A binder for this site on a type II toxin-antitoxin system RelE/ParE family toxin faces a surface of mixed chemistry. Basic, acidic and aliphatic side chains lie close together on helices and adjoining loops, and any polar group that the binder covers gives up some of its contact with water.

The target sequence is: MSKSLNIRNFRDTWLEDFFERATPHRKIPADIHTALARKLDIINAAVSHRDLRSPPGNRYEELTGKLQEYSSIRVNKQYRLIFKWVNGKAEDVYLDPHIY

The starting design, a minibinder of 93 residues, is: MLIIFKIKDYIVLARLNNGGRLPFIAIYHKDKEKLEKIAKLLKKKAESMSVSISIEDNGNGYYTLVVQAKDLKNGEEEMKFLLKIFLEEVKKE

Here is the predicted structure of the unmutated complex.
Amino acid sequence: MSKSLNIRNFRDTWLEDFFERATPHRKIPADIHTALARKLDIINAAVSHRDLRSPPGNRYEELTGKLQEYSSIRVNKQYRLIFKWVNGKAEDVYLDPHIY
Amino acid sequence: MLIIFKIKDYIVLARLNNGGRLPFIAIYHKDKEKLEKIAKLLKKKAESMSVSISIEDNGNGYYTLVVQAKDLKNGEEEMKFLLKIFLEEVKKE
């Protein structure tokens, strides 16, 4: 049975505002708005991590170490969405810049 | 609602309904030239539509053809039409 509300919460309120109302924020580059919205829709529609593995563009990963129990999908070459699965829902969703 | 399916060697992901979020179609394939041919056809069919059509290199052996609505005026009917055109073209393969 599919659940329509699969993002339980966000780490940052500005990402939730972007997801819900497309509100811009200084940490969200304008040129990734469309892709970011698409990837958030994908997480919100997923009923399991398998739904995130199928699209090859997600480059789905289960993370290790301090981020054990977290997963990621790519937004572009510089940004990822990181979240954890808790009881079939995505929690603590946040936008992670790939800066080393 | 997101849909995902496979046809031939393509993986297709789409959000067609207009429930307050921008519709899109993402088509994944390893052969960039096949996606370029499809993109050219879809651009022709979408001349009067407010959509962008582009191909991205995923870096993992796949390319993604993205058909992205630019505003909410391009509704479910327009994206269903473009998806139908894609499906008809692929069946010729």
């Amino acid at each position: 049975m599919s659940k329509s509300l699969n993002i339980r919460n966000f780490r940052d309120t500005w990402l939730e505002d972007f997801f819900e109302r497309a509100t811009p924020h200084r940490k969200i580059p304008a040129d990734i708005h469309t892709a970011l919205a698409r990837k958030l829709d994908i997480i919100n529609a997923a009923v399991s991590h398998r739904d995130l593995r199928s699209p090859p563009g997600n480059r789905y990963e289960e993370l290790t170490g301090k981020l054990q129990e977290y997963s990621s999908i790519r937004v572009n070459k510089q940004y990822r969405l990181i979240f954890k699965w808790v009881n079939g829902k995505a929690e603590d969703v946040y936008l992670d810049p790939h800066i080393y | 609602m997101l849909i995902i399916f496979k046809i031939k060697d393509y993986i297709v992901l789409a959000r067609l309904n207009n429930g307050g979020r921008l519709p899109f179609i993402a088509i994944y394939h390893k052969d960039k030239e096949k996606l370029e041919k499809i993109a050219k056809l879809l651009k022709k069919k979408a001349e009067s539509m407010s959509v962008s059509i582009s191909i991205e290199d995923n870096g993992n052996g796949y390319y993604t053809l993205v058909v992205q609505a630019k505003d909410l005026k391009n509704g479910e009917e327009e994206m269903k039409f473009l998806l139908k055109i894609f499906l008809e073209e692929v069946k010729k393969e």

All structures and binding outcomes here are computational estimates, and none has been measured. Each round compares a variant with the parent sequence, meaning the best design up to that point, and substitutions are always in the binder.

In round 1, the variant Ile4Met with Ile11Ser has lower predicted affinity for the target than the parent sequence. Ile4, on the binder's first strand, rests against target Ser54 and Pro55, whereas methionine only grazes Asp51 and Pro55. On the second strand, serine fails to keep the contact of Ile11 with target Pro56. Binder Asn58 also loses its backbone hydrogen bond to target Arg59. Looser packing around the prolines is a plausible cause, though neither substitution can be blamed alone.

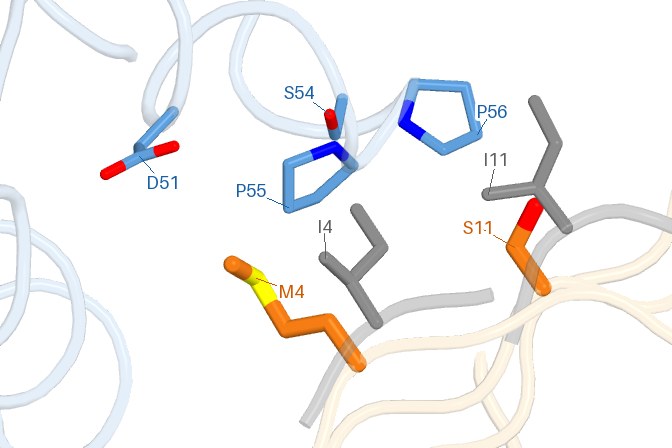
Ile4Met and Ile11Ser near target Asp51, Ser54, Pro55 and Pro56, with old side chains in gray, new ones in orange and target residues in blue. The close-ups each come from a single predicted structure, whose polar contacts are dashed; only those that persist from model to model count as bonds in the text.

Round 2, Asn58Phe with Tyr62Met, is predicted to be a large regression. In the parent sequence, these loop residues supply the backbone hydrogen bond to target Arg59 and an aromatic ring against target Pro56, respectively. The variant cannot be placed reliably on the target, so its contacts are unknown, and it is set aside.

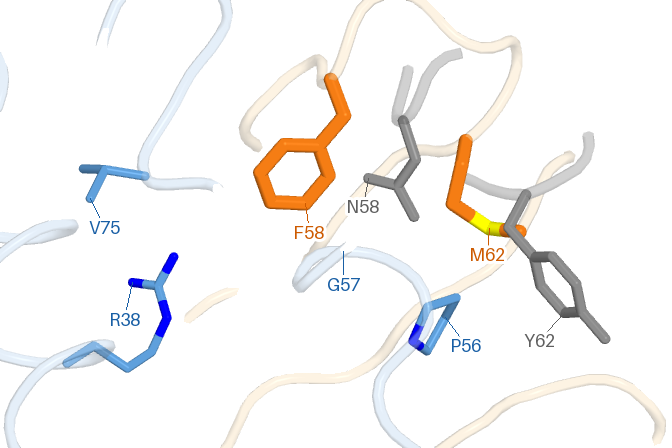
Asn58Phe and Tyr62Met with target Arg38, Pro56, Gly57 and Val75.

The point to note about Arg21Ile with Tyr28Met, in round 3, is that the pair greatly weakens the modelled interaction. The binder's loop residue Arg21 lies against target Phe19, hydrogen bonds to its backbone and forms a salt bridge with Asp41, while Tyr28, on the binder's third strand, covers target Pro55 and Pro56. No dependable bound arrangement emerges for the variant. Isoleucine cannot reproduce arginine's polar interactions, which may account for part of the loss.

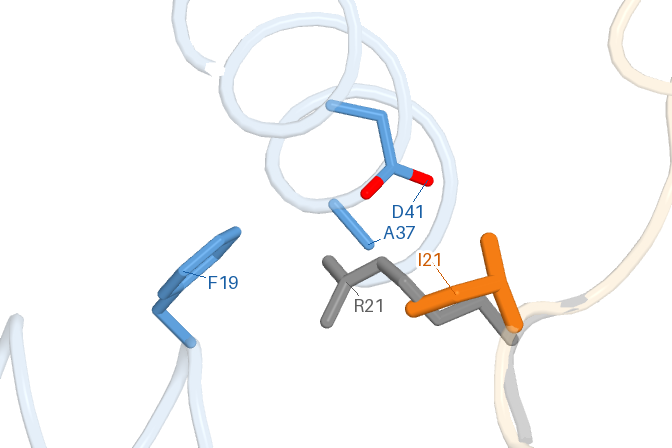
Arg21Ile, laid onto the parent pose, with target Phe19, Ala37 and Asp41.

Against the target, Ala26Glu in round 4 makes for a far better predicted binder. Alanine at this third-strand position has no persistent partner, but glutamate reaches target Arg38, lying against it and forming a salt bridge. Because the substitution is made alone, the gain belongs to it, and charge pairing is the likely reason. Glu26 is carried forward.

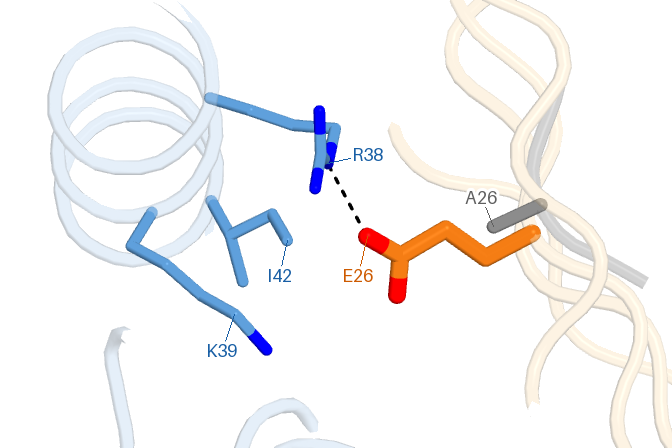
Ala26Glu with target Arg38, Lys39 and Ile42.

In round 5, Asn60Leu has much lower predicted affinity than the new parent sequence. Both side chains touch target Arg59 from this loop position, but only asparagine hydrogen bonds to the backbone of target Pro56. Binder Asn58 also trades its backbone bond to Arg59 for contact with target Gly57, and binder Ile4 shifts from target Ser54 and Pro55 to Asp51. The amide of Asn60 appears to hold the loop in register, and it is retained.

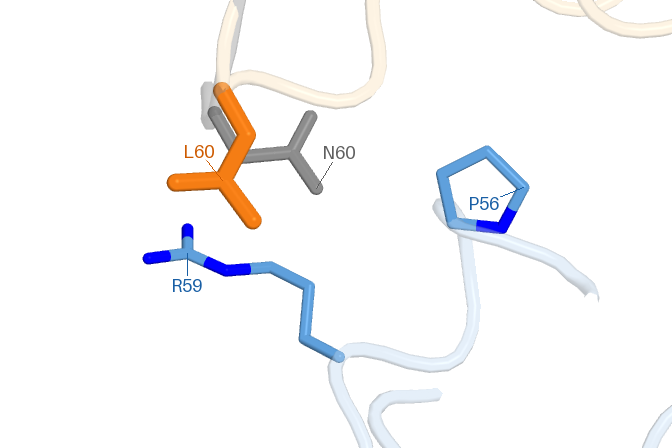
Asn60Leu with target Pro56 and Arg59.

Round 6, Arg21Tyr with Glu26Trp, is a severe computed regression. Neutral aromatic residues replace the partners of target Asp41 and Arg38, and the variant has no trustworthy pose. Loss of the salt bridges or the added bulk could be responsible, but the effects cannot be separated.

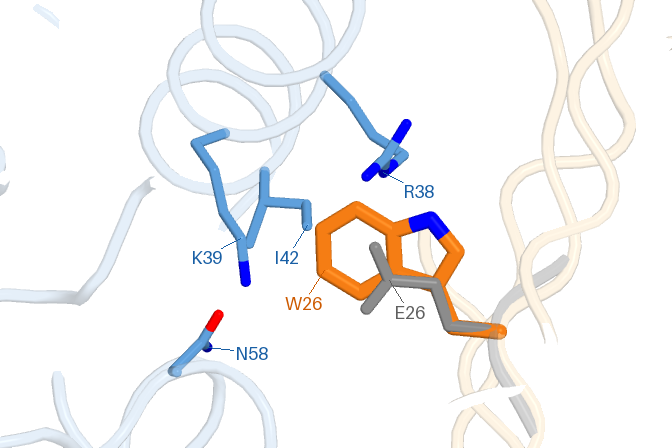
Glu26Trp, superimposed on the parent pose, with target Arg38, Lys39, Ile42 and Asn58.

In round 7, Ile11Ser with Arg15Leu strengthens the predicted interaction. Leucine, on the second strand, gives up the salt bridge to target Asp41 but stays against that residue and also reaches Ala45, while serine this time keeps the contact with target Pro56. Binder Asn18 gains a hydrogen bond to Asp41, which may compensate for the missing arginine. Elsewhere, binder Leu2 and Ile4 meet target Asp51, Ile4 leaves target Ser54 and Pro55, and binder Gln68 loses its hydrogen bond to target Arg38. Both substitutions enter the parent sequence, their separate contributions unresolved.

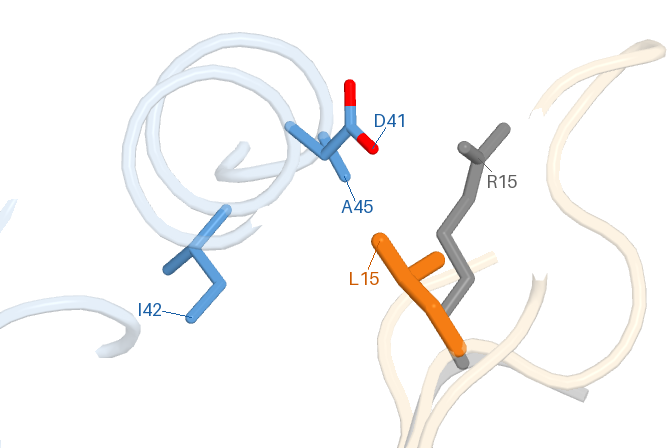
Arg15Leu with target Asp41, Ile42 and Ala45.

Phe24Glu with Glu26Tyr, in round 8, makes for a far worse binder in the prediction. In the parent sequence, Phe24 on the third strand spans target Arg38, Asp41 and Ile42, and binder Glu26 pairs with target Arg38 and Lys39. The variant's placement is uncertain. Presumably a carboxylate is poorly suited to the neighbourhood of Asp41 and Ile42, and tyrosine cannot replace the charge at position 26.

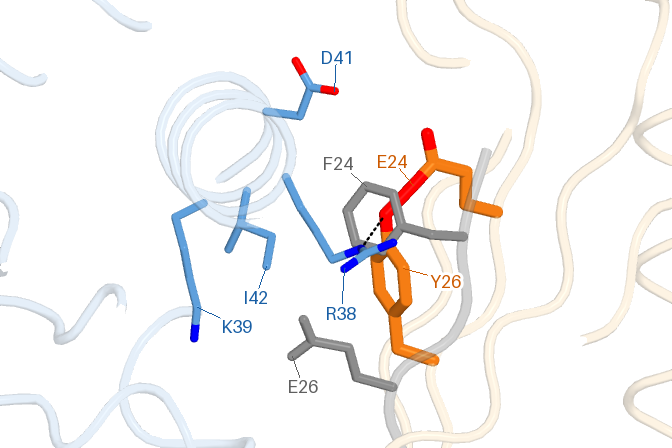
Phe24Glu and Glu26Tyr with target Arg38, Lys39, Asp41 and Ile42.

In round 9, Leu2Arg has lower computed affinity than the parent sequence. This loop leucine sits against target Ala45, Ala46 and Asp51. Arginine keeps Ala45, hydrogen bonds to its backbone and forms a salt bridge with Asp51, but loses Ala46. Binder Ser11 also leaves target Pro56, while binder Glu26 gains packing against target Arg38. The new polar bonds may not repay the cost of stripping water from arginine, and leucine stays.

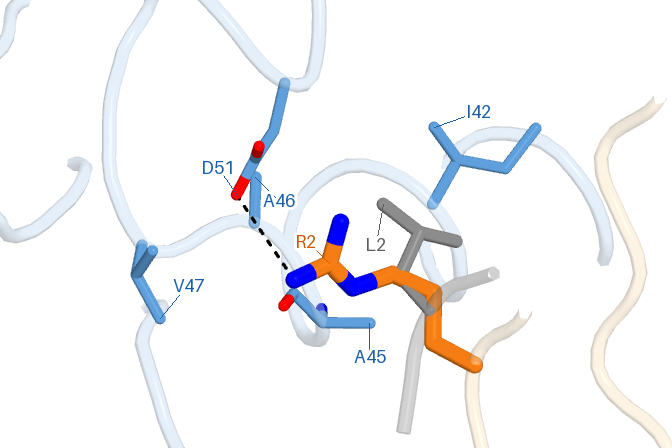
Leu2Arg with target Ala45, Ala46 and Asp51.

Round 10, Ser11Ile with Tyr28Asp, is a predicted improvement on the parent sequence. The restored isoleucine covers target Pro55 as well as Pro56. Aspartate surrenders the tyrosine's contact with Pro55, keeps Pro56, and hydrogen bonds to the backbone of target Gly57, which the ring had only touched. Binder Asp57 gains a backbone hydrogen bond to target Arg74, and binder Asn58 and Glu26 settle against target Gly57 and Arg38, respectively. The substitutions may be complementary, one covering the prolines and the other satisfying backbone, and both are carried forward.

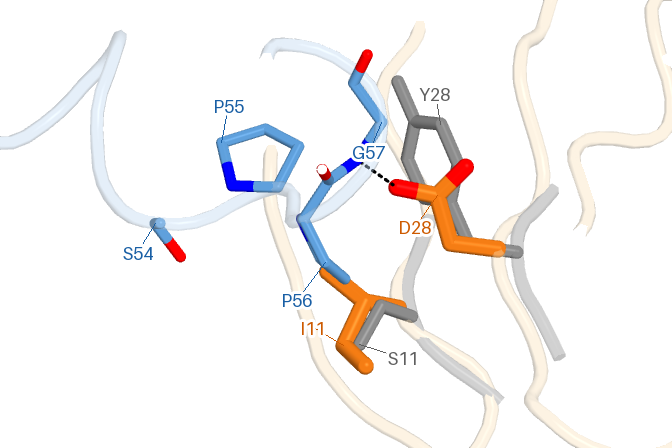
Tyr28Asp and Ser11Ile with target Ser54, Pro55, Pro56 and Gly57.

The point to note about Leu15Ile with Gln68Glu, in round 11, is that the pair leaves the modelled interaction about as strong as before. Isoleucine keeps target Asp41 but loses Ala45. On the fifth strand, glutamate forms a salt bridge with target Arg38, replacing the glutamine's hydrogen bond to that residue and its contact with target Thr34. These changes may be small or may cancel, and the parent sequence stands.

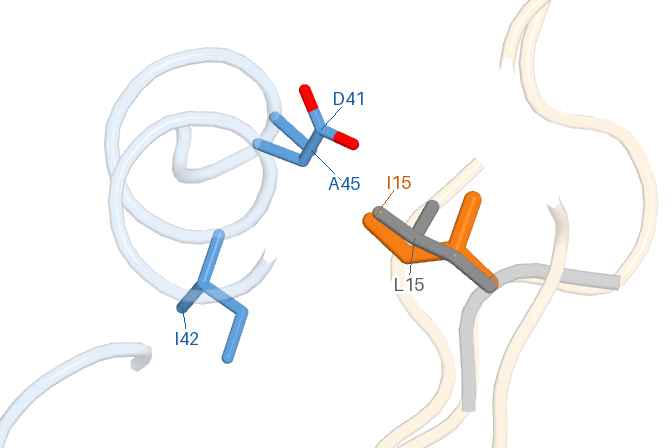
Leu15Ile with target Asp41, Ile42 and Ala45.

Against the target, Ile4Val with Tyr62Trp in round 12 makes for an essentially unchanged predicted binder. Valine touches target Pro55 where isoleucine touches Asp51, and tryptophan lies on target Pro56 as tyrosine does. Aromatic faces commonly pair well with proline, which may explain why either ring serves. Neither substitution is kept.

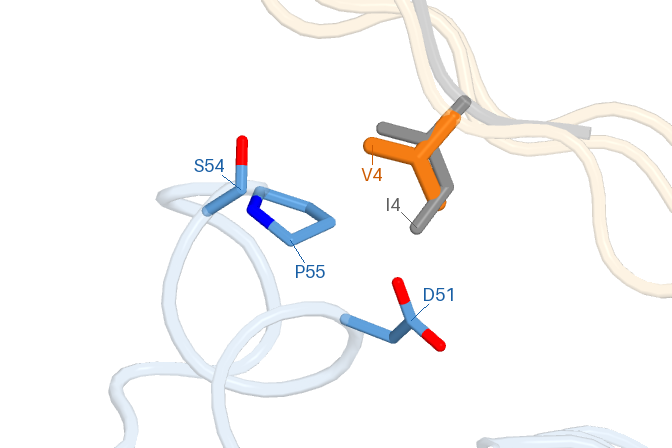
Ile4Val with target Asp51, Ser54 and Pro55.

In round 13, Leu2His with Ile11Met has predicted affinity similar to that of the parent sequence. Histidine hydrogen bonds to target Asp51 and the backbone of Ala45 but does not reach Ala46, and methionine adds target Ser54 to the proline contacts. Binder Leu15 meanwhile loses target Ala45. The added interactions bring no evident net benefit, and the variant is not adopted.

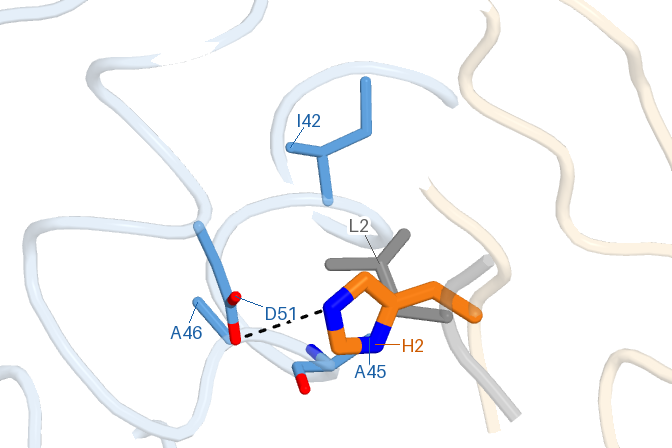
Leu2His with target Ile42, Ala45, Ala46 and Asp51.

Round 14, Leu13Phe with Arg21Met, is a computed regression. On the second strand, phenylalanine preserves the leucine's contacts with target Ile42 and Pro55. Methionine touches target Lys3 and Asp41, but the salt bridge and the interactions with target Phe19 disappear. Binder Leu2, Phe24 and Gln68 also lose their links to target Ala46, Asp41 and Arg38, respectively. The contacts point to the loss of arginine, although crowding by the larger ring cannot be excluded.

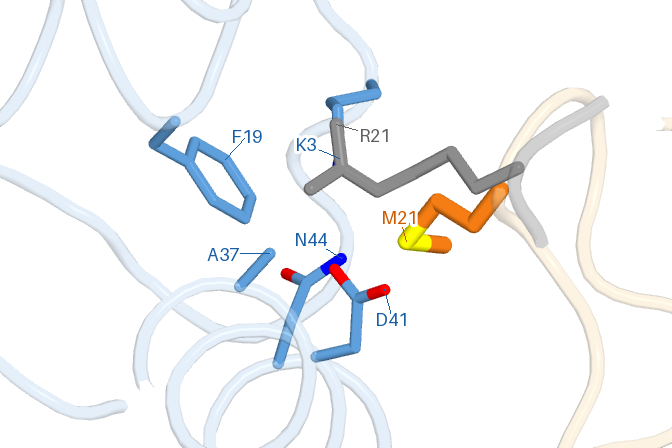
Arg21Met with target Lys3, Phe19 and Asp41.

In round 15, Val51Pro with Glu76Asp leaves the predicted strength of the interaction much the same. These positions, on the binder's fourth strand and second helix, have no lasting contact with the target before or after. Binder Glu26 loses its packing against target Arg38, and binder Gln68 disengages from target Thr34 and Arg38, which suggests that those contacts contribute little. The parent sequence is retained.

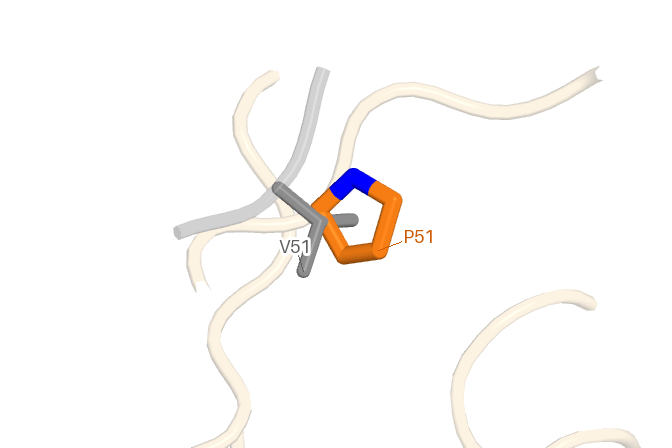
Val51Pro, with no target residue near enough to be drawn.

Leu2Phe, in round 16, makes for a binder of about unchanged predicted affinity. The ring retains target Ala45 and Asp51 but not Ala46, and binder Leu15 loses Ala45. A larger nonpolar residue seems to be tolerated here without advantage, so leucine remains.

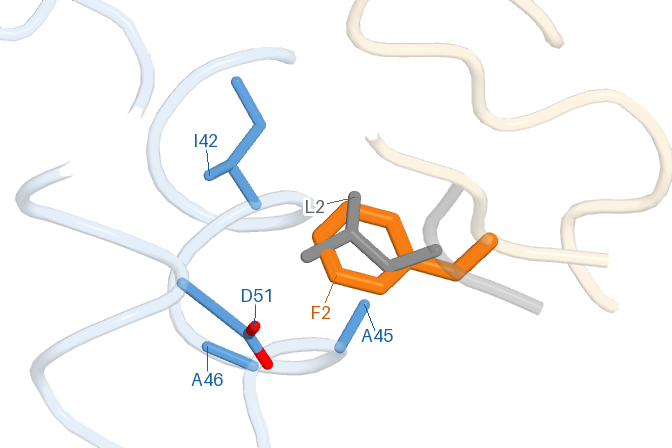
Leu2Phe with target Ile42, Ala45, Ala46 and Asp51.

In round 17, Val66Gln has modelled affinity similar to that of the parent sequence. Valine on the fifth strand lies against target Arg38, and glutamine adds a hydrogen bond to that contact. Binder Gln68 also closes against Arg38, but binder Glu56 loses its salbridge to it. The arginine may simply be exchanging partners, and valine is kept.

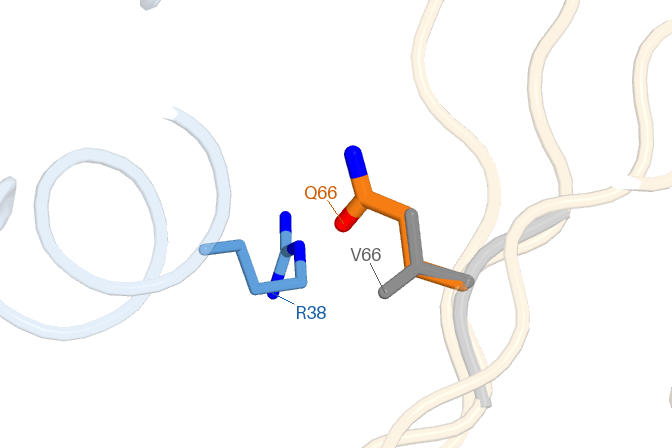
Val66Gln with target Arg38.

Round 18, Asp28Tyr with Asn58Asp, is a predicted regression from the parent sequence. Tyrosine regains target Pro55 but forfeits the hydrogen bond to the Gly57 backbone. Aspartate at binder position 58 still touches Gly57, yet lacks the asparagine's bonds to target Arg59 and Arg74. Binder Ile4 gains target Ser54, whereas binder Leu2 loses target Ala46, and binder Glu26 loses its packing against target Arg38 and its salt bridge with Lys39. A thinner hydrogen-bond network is a reasonable explanation.

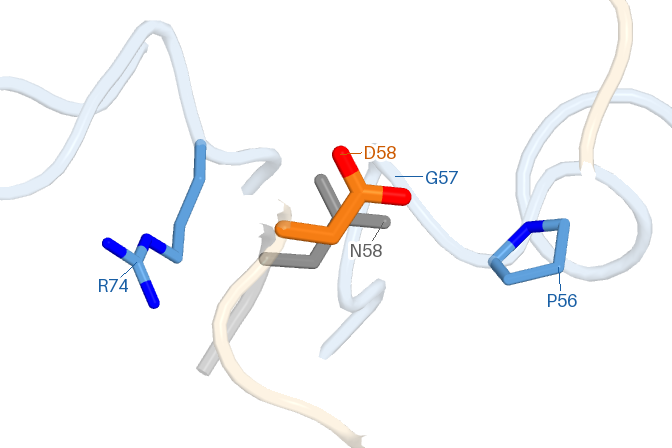
Asn58Asp with target Pro56, Gly57 and Arg74.

In round 19, Leu15Ile with Tyr62Trp leaves the computed interaction about as strong as it was. Isoleucine again holds target Asp41 without reaching Ala45, and tryptophan again takes the tyrosine's place on target Pro56. Together with rounds 11 and 12, this suggests that both conservative exchanges are tolerated, although neither is adopted.

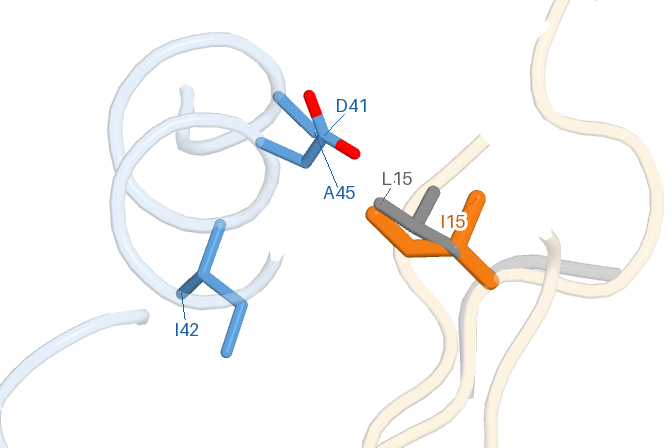
Leu15Ile beside target Asp41, Ile42 and Ala45.

The best design overall is the parent sequence established in round 10. It differs from the start by Arg15Leu, Ala26Glu and Tyr28Asp, has a confidently modelled interface, and is predicted to bind far better.

Its sequence is: MLIIFKIKDYIVLALLNNGGRLPFIEIDHKDKEKLEKIAKLLKKKAESMSVSISIEDNGNGYYTLVVQAKDLKNGEEEMKFLLKIFLEEVKKE

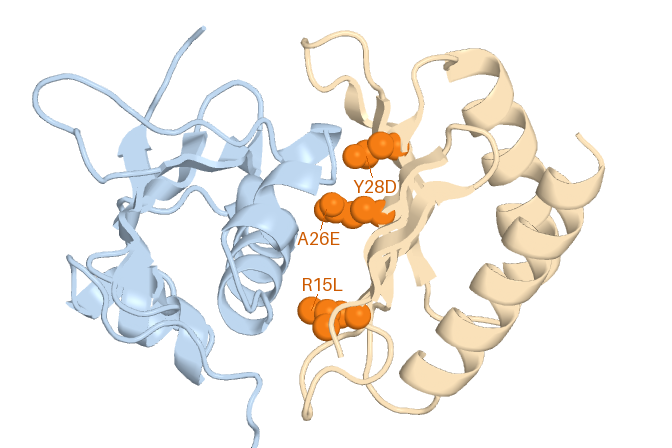
The whole final complex, with the target in pale blue, the binder in pale orange and side chains that differ from the start as orange spheres.

The predictions favor a binder that answers the charges on the target's helix while covering the nonpolar surface beside them. The clearest preference is for glutamate at binder position 26, facing target Arg38 and Lys39, with binder Glu56 also pairing with Arg38. Arginine at position 21 serves target Asp41 and Phe19, and every variant lacking it fares worse, although each carries a second substitution. Nonpolar side chains at binder positions 11, 13, 15 and 24 cover target Ile42, Ala45, Pro55 and Pro56, and either tyrosine or tryptophan suits position 62. Along target Pro56 to Arg59, the favored binder residues are small and polar: Asp28, Asn58 and Asn60, of which only the last is tested alone.

Binder positions 2, 4, 66 and 68 accept some variation without predicted gain. The changes to avoid are leucine at position 60, arginine at position 2 and, on the evidence of paired substitutions, removal of the charge at position 21 or 26 or introduction of one at position 24. On this surface, an added salt bridge or hydrogen bond does not by itself raise predicted affinity, and it has to be weighed against the contacts it displaces.